A tyrosine sits on a helix of a glycosyltransferase family 2 protein from Acinetobacter baumannii, close to a strand rich in hydrophobic side chains. This patch is the target site for a 93-residue minibinder. Every statement about binding here traces back to a prediction of the interface, so structures and outcomes alike are computed, not measured.

The target: MRSLVTVIVPMYNEEKKVALCVDVLKKQTNQNFDVIFINDGSTDNTVKILKECLGLDTYFNYKIITQENQGAAAARENGIQQADTDFVMIFDCDDKISNNYIDEILNICEKK

The starting binder: MRRRRRILIVIHHYYRRRGGRRQYFLSLRRIEEDEDGEIVVEVEVFIVITRDEDGEFELNIYPRPNNGDEAEEALADLIALALEIAALLIRQQ

Backbone model:
């Protein structure tokens, strides 16, 4: 089924939060969304941990894009430009969402 | 039609350290381009949802119309979408 929404996850030195962030996305009751992880030139273990967490049991489509550190706004813009879905949303690594959050967003967006 | 539409949804959670207020900043922007890549509609809605420590909430809506003969209808549609998402954010606490 084709994705309607791309979730942009900008990251810079989020080694302490990235595992929880991926877990939150993996626990979503609806997995029909694309994710673009934008690594803004992290210098810690962010990308290593991200790749470990995205192992065999990842059901959403994703890509990881690395850029030289340019700040959060530039990272968000890069993710928005790489997305090819009608709807694009930003998800920061410390955001808290319920397990049905993406499903509710998708239901709302499908009506449009 | 051959018009391309994209809707950017940005949600920021903000908690006031004192007072116990919780805020959600929701921004939606709708852009429509023709076949040549020219922007023919661009509208934006900014919503602030505030919940105080007594459980009362306030919703402030800031529509930002832009140029385009179809901007009024697109803005109304975007406001409707934004309000559905705002209701979701309120329910999710």
């Amino acid at each position: 089924m084709r994705s309607l929404v791309t979730v942009i996850v900008p990251m810079y030195n989020e080694e302490k939060k990235v595992a929880l962030c991926v877990d939150v996305l993996k626990k979503q009751t609806n997995q029909n969304f694309d994710v673009i992880f934008i690594n803004d030139g992290s210098t810690d273990n962010t990308v290593k941990i991200l790749k470990e967490c995205l192992g065999l049991d990842t059901y959403f489509n994703y890509k990881i894009i690395t850029q030289e550190n340019q700040g959060a706004a530039a990272a968000r813009e890069n993710g928005i430009q790489q997305a090819d879905t009608d709807f694009v949303m930003i998800f920061d690594c410390d955001d808290k969402i319920s397990n049905n959050y993406i499903d509710e967003i998708l239901n709302i967006c499908e009506k449009k | 039609m051959r018009r391309r539409r994209r809707i950017l949804i940005v949600i920021h959670h903000y908690y006031r350290r004192r007072g116990g207020r919780r805020q959600y900043f929701l921004s939606l922007r709708r852009i429509e381009e023709d076949e040549d890549g020219e922007i023919v509609v661009e509208v934006e809605v900014f919503i602030v949802i505030t919940r105080d420590e007594d459980g009362e909430f306030e919703l402030n809506i800031y529509p930002r119309p832009n140029n385009g003969d179809e901007a009024e209808e697109a803005l109304a549609d975007l406001i409707a979408l934004a309000l559905e998402i705002a209701a979701l954010l309120i329910r999710q606490q």

The tyrosine is Y101. At the outset, the binder's helix lies against it and the neighbouring target residues E104, I105 and I108, while the binder's first strand pairs with the target backbone from D86 to I90. At each step, a script makes replacements in the template, meaning the best binder so far.

The first step puts I9T and H12R into that strand, and predicted affinity is much higher. The pairing slides by two residues: T9 takes over from binder I7, hydrogen bonding with the backbone of target D86 and V88 and resting against F87. Binder V10 gains contact with target I80 and V88. Where H12 only brushed the surface, R12 lies along target I90 and forms a salt bridge with D92, despite the like charge of nearby R76. The new register may suit the hydrophobic surface better, though neither replacement can be credited alone. This becomes the template.

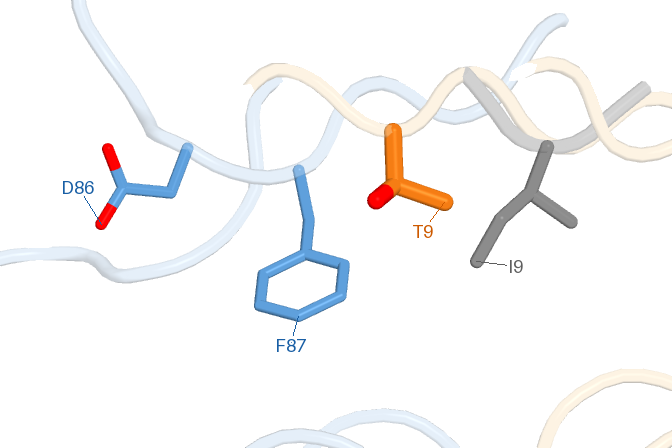
I9T beside target D86 and F87, with the old binder laid onto the new pose, the old side chain gray, the new one orange and the target's residues blue. Each close-up shows one of several predicted models, with close polar atoms joined by dashes; the text counts only contacts that most of the models share.

With L8T, H13L, L88A and Q92S, the modelled interaction gets much weaker. T8 loosens the contact with target V88, L13 touches target Y101 without histidine's hydrogen bond, and S92 loses an already faint contact. A88 no longer reaches target Y101 or I105. These losses may add up, and the template stays.

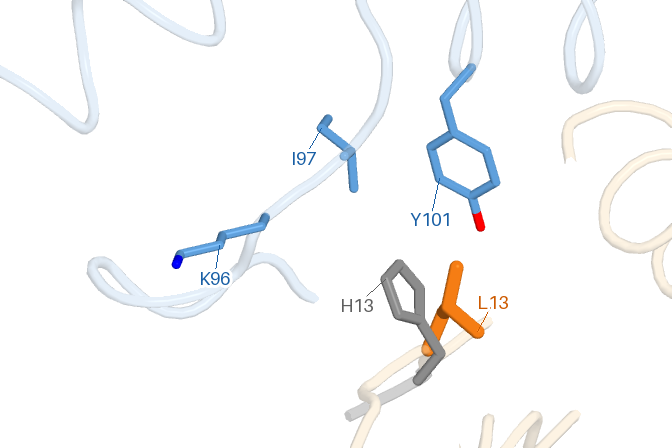
H13L with target K96, I97 and Y101.

Pairing L88A with L89I leaves predicted affinity about the same. Both helix positions draw back from target Y101, while binder R91 gains a salt bridge to target E104, which may compensate. Ties like this are not carried forward.

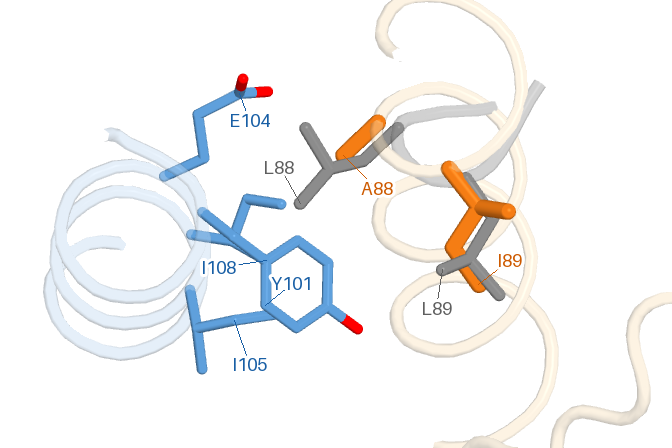
L88A and L89I facing target Y101, E104, I105 and I108.

Next come I7E, L8N, R12Q and R29Y, which are predicted to weaken binding greatly. Removing the arginines removes salt bridges to target D92 and, from the binder's second strand, to target E77. N8 trades hydrophobic contact with target V88 for a hydrogen bond to the backbone of T85, and E7 brings an acid near target D86. A poorer charge match is one plausible cause.

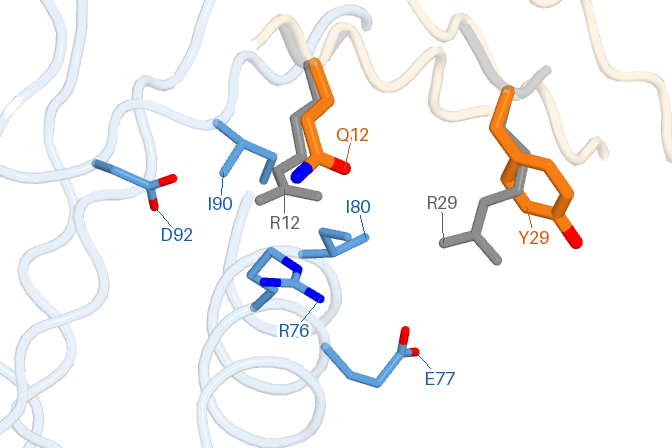
R12Q and R29Y among target R76, E77, I80, I90 and D92.

A design with L8Y, R12E, E84I and L89F is less likely to bind, by the model. E12 bridges to target R76 in place of D92, but the salt bridges from binder E84 to target K112 and from binder R29 to target E77 disappear. Y8 moves from target V88 to I80 and D86, and F89 only grazes target Y101.

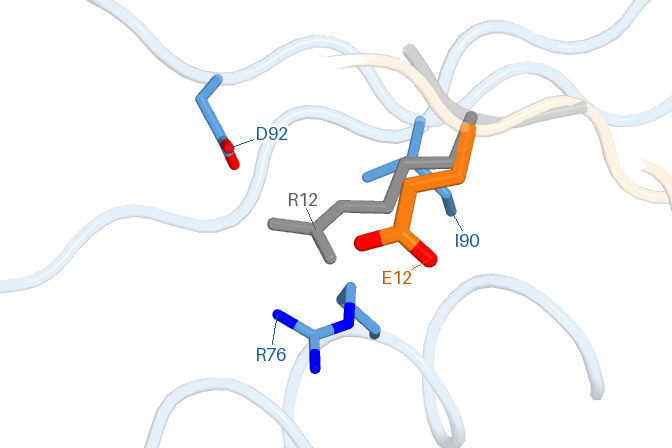
R12E near target R76, I90 and D92.

After R6L and E84N, predicted affinity is lower. R6 had hydrogen bonded to the backbone of target A83 and T85, which a leucine side chain cannot do. The pose shifts, and L6 displaces binder T9 opposite target D86 and V88. On the helix, N84 gives up the salt bridge to target K112.

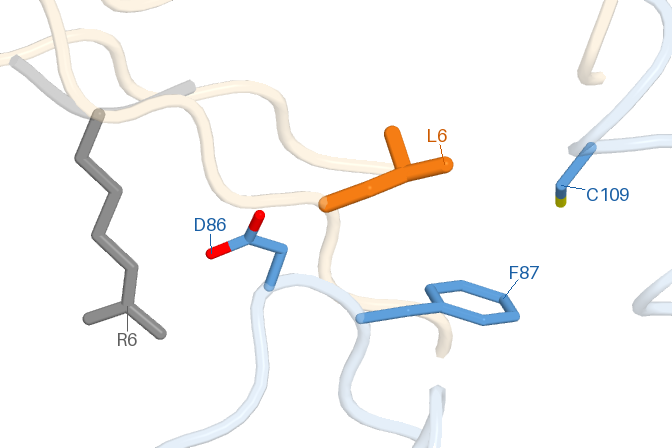
R6L with target D86, F87 and C109, the old binder laid onto the new pose.

R6Y with L81Y is predicted to weaken binding. The pose shifts again, with Y6 taking the place of binder T9, while Y81 adds contact with target F87 and I108. The repeated shift suggests that arginine at position 6 helps hold the strand in register.

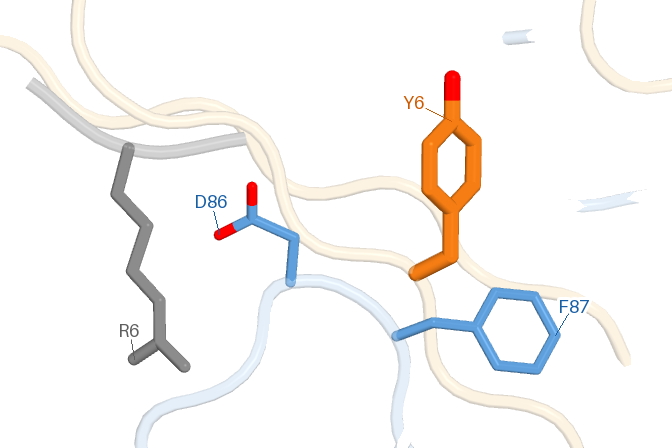
R6Y with target D86 and F87, the old binder laid onto the new pose.

The step to R12S and H13M leaves the modelled interaction essentially unchanged. S12 still touches target I90 but loses the bridge to D92, and M13 only skims target Y101, without the hydrogen bond. Apparently neither polar contact is indispensable.

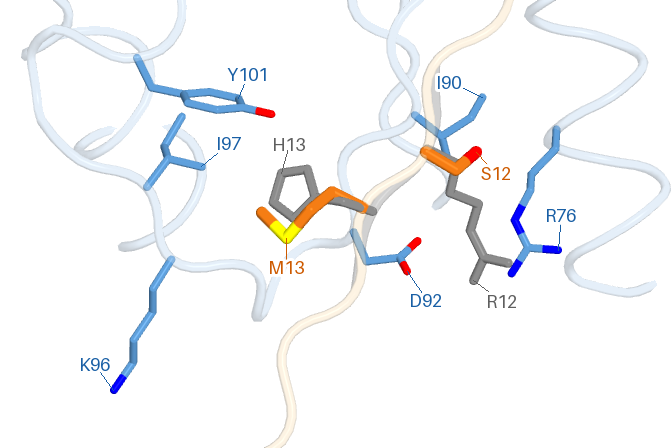
R12S and H13M among target R76, I90, D92, K96, I97 and Y101.

With R5H, I7R, L8T and Q92S, the design is about as likely to bind, by the model. Binder positions 5, 7 and 92 have little or no contact before or after, and T8 mostly lets go of target V88. Since L8T and Q92S are tolerated here, they probably do not explain the second step's large drop by themselves.

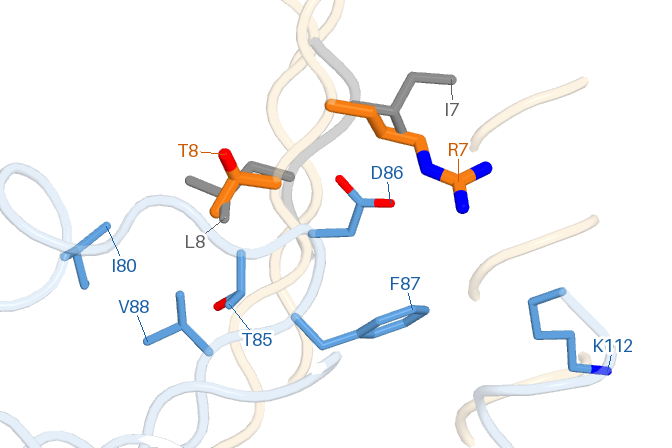
L8T and I7R with target I80, T85, D86, F87, V88 and K112.

L8A and R91Q give lower predicted affinity. Position 91 has no lasting contact in either form. A8 loses target V88, and the loosening spreads: binder V10 also leaves that valine, and binder I11 leaves target M89. That points toward the strand as the cause, without isolating it.

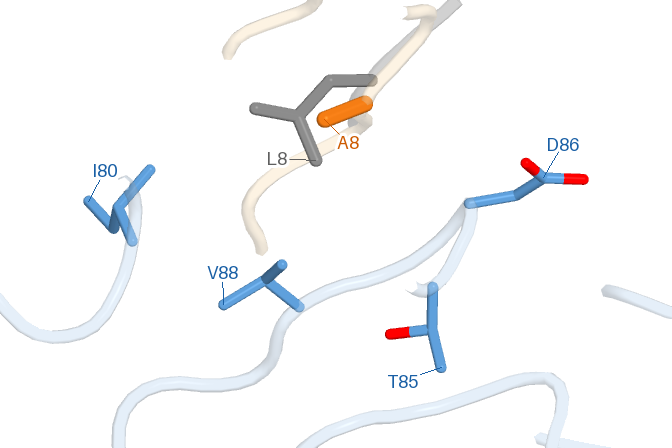
L8A beside target I80, T85, D86 and V88.

Under L8V, Y14W, Y15E and L89I, the modelled interaction gets stronger. V8 keeps leucine's contact with target V88, and binder R6 gains a hydrogen bond to the backbone of target I80. W14 and E15 lightly touch target D95 and K96, where the tyrosines made no lasting contact. Against that, I89 eases off target Y101 and binder I11 loses target M89. The contacts do not clearly explain the gain, but all four replacements enter the template.

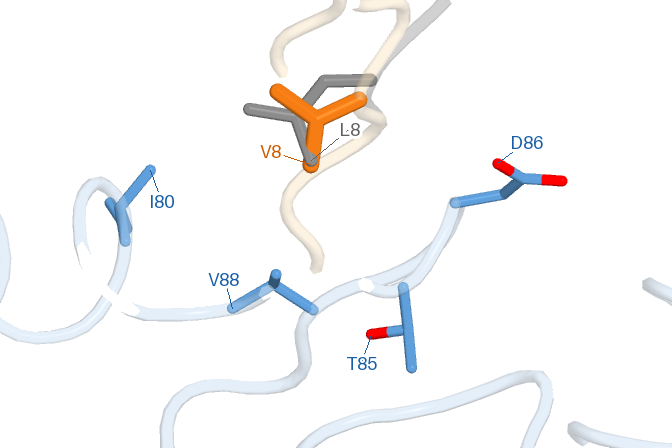
L8V beside target I80, T85, D86 and V88.

On this template, H13L and L28A are predicted to weaken binding. L13 stays against target Y101 but loses the hydrogen bond, while position 28 has no lasting target contact either way. Methionine lost the same bond without an evident penalty, so the cause may be leucine's shape, or an effect of A28 on the binder's own fold.

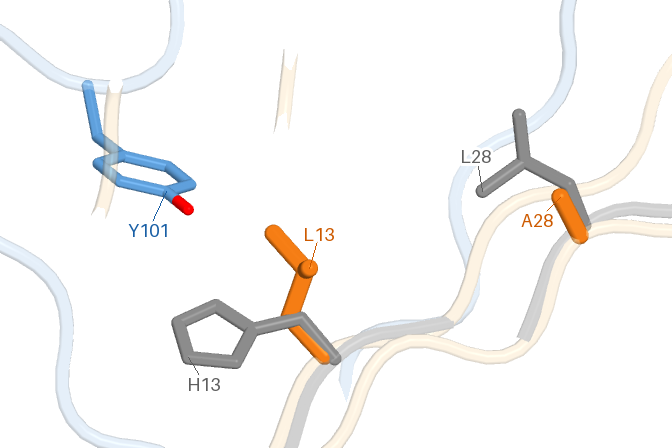
H13L and L28A, shown with target Y101.

R6N and I85V make the design far less likely to bind, by the model. The short N6 loses arginine's hydrogen bonds to the backbone of target I80 and A83, whereas V85 still meets target I105. The visible loss is at position 6, though the smaller valine may contribute.

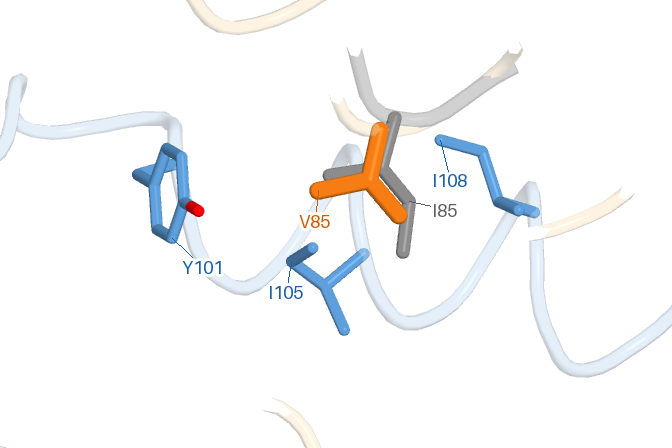
I85V facing target Y101, I105 and I108.

For I11L, E33D, I85T and Q92R, predicted affinity is much lower. L11 preserves the strand pairing, and D33 loses only a faint touch on target Q81. R92 exchanges hydrogen bonds with target S98 and N100 for a salt bridge to E104. T85 loses target I105, and a polar side chain plausibly fits that hydrophobic spot poorly.

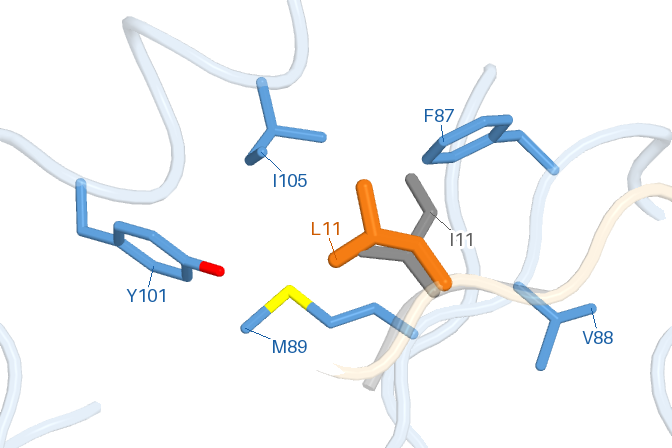
I11L among target F87, V88, M89, Y101 and I105.

When V8E joins L88M, the modelled interaction gets weaker. E8 still touches target V88, but puts a charge against a hydrophobic residue near acidic D86, which may be unfavorable. M88 loses leucine's contact with target I108, and binder R6 drops its bond to target A83.

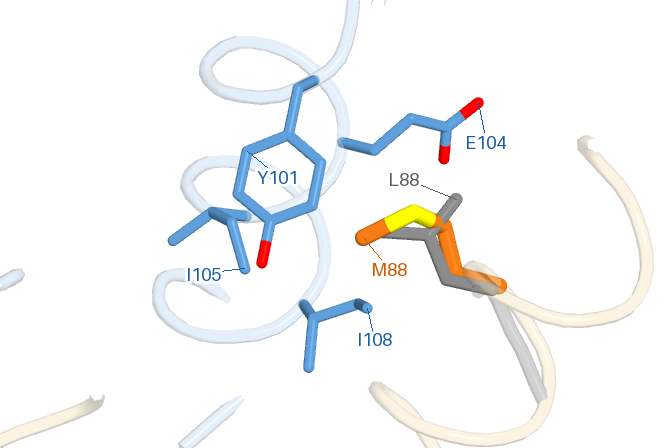
L88M facing target Y101, E104, I105 and I108.

Together, T9I, H13L, V41N and A76P lower the predicted affinity. I9 keeps threonine's contacts, and L13 again lacks the hydrogen bond to target Y101. Binder positions 41 and 76 lie off the interface, but asparagine in a strand and proline in a helix could unsettle the fold.

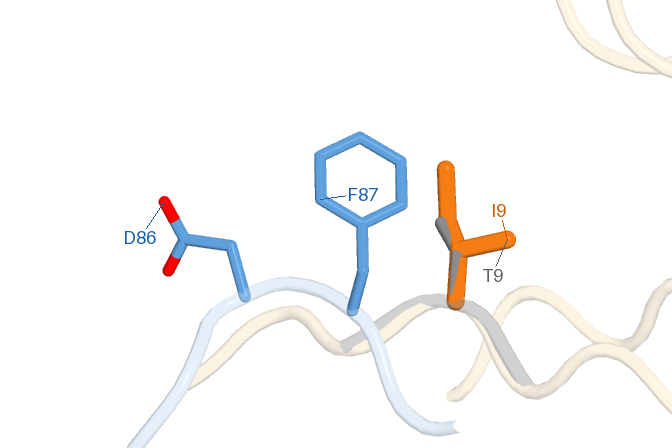
T9I beside target D86 and F87.

V10I and L81F make little difference to predicted binding. I10 covers target I80, V88 and I90 just as valine did. F81 turns a glancing contact into a broad one with target F87, I108, C109 and K112, so more contact need not mean a better prediction.

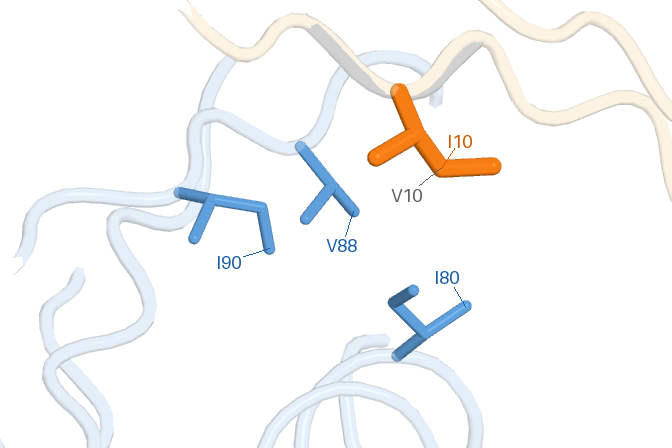
V10I against target I80, V88 and I90.

With T9V and V10I, predicted affinity holds about level. Both positions keep their target partners. Valine resembles threonine in shape but has no hydroxyl, so that group appears unnecessary in this template.

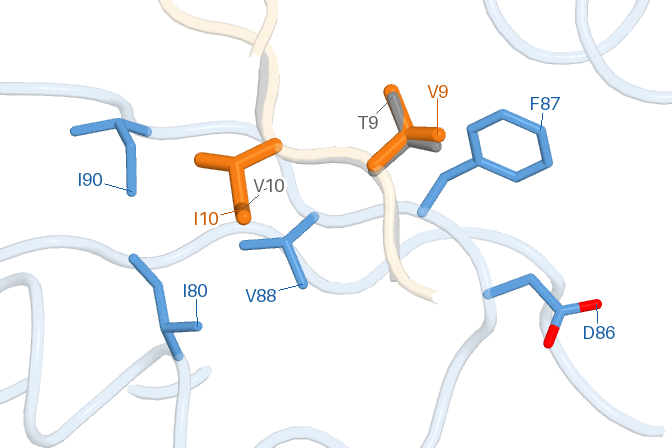
T9V and V10I with target I80, D86, F87, V88 and I90.

The best design overall carries L8V, I9T, H12R, Y14W, Y15E and L89I. Its predicted affinity is much higher than that of the starting binder, and the model is confident in its interface.

Its sequence: MRRRRRIVTVIRHWERRRGGRRQYFLSLRRIEEDEDGEIVVEVEVFIVITRDEDGEFELNIYPRPNNGDEAEEALADLIALALEIAALIIRQQ

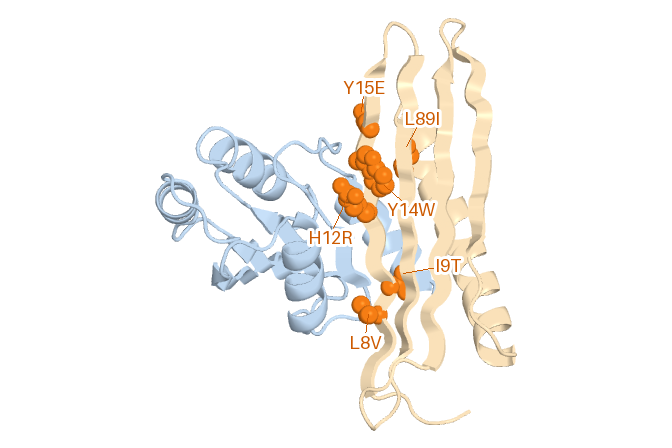
The whole final complex, with the target pale blue, the binder pale orange and the side chains that differ from the start as orange spheres.

Against this target, the predictions favor a strand whose positions 9 and 11 pair with the backbone of target D86, V88 and I90. Threonine or valine serves at binder position 9, against target F87, and valine or isoleucine at 10, over target I80, V88 and I90. Arginine at binder position 6 appears to anchor the strand, since every design without it fares worse. Position 8 accepts valine, leucine or threonine, while designs with alanine, asparagine, tyrosine or glutamate there lose ground. Binder R12, H13 and R29 add polar contacts with target D92, Y101 and E77, although the first two can give way to serine and methionine.

On the binder's helix, the predictions favor isoleucine at 85 against target I105. The best design also has leucine at 88 across target Y101, I105 and I108, though alanine there can be tolerated, with binder E84, R91 and Q92 forming a polar rim. Replacements always come in groups here, so the cautions are inferences: avoid removing R6, shrinking position 85 or making it polar, putting leucine at 13, and giving up the charges at binder positions 29 and 84.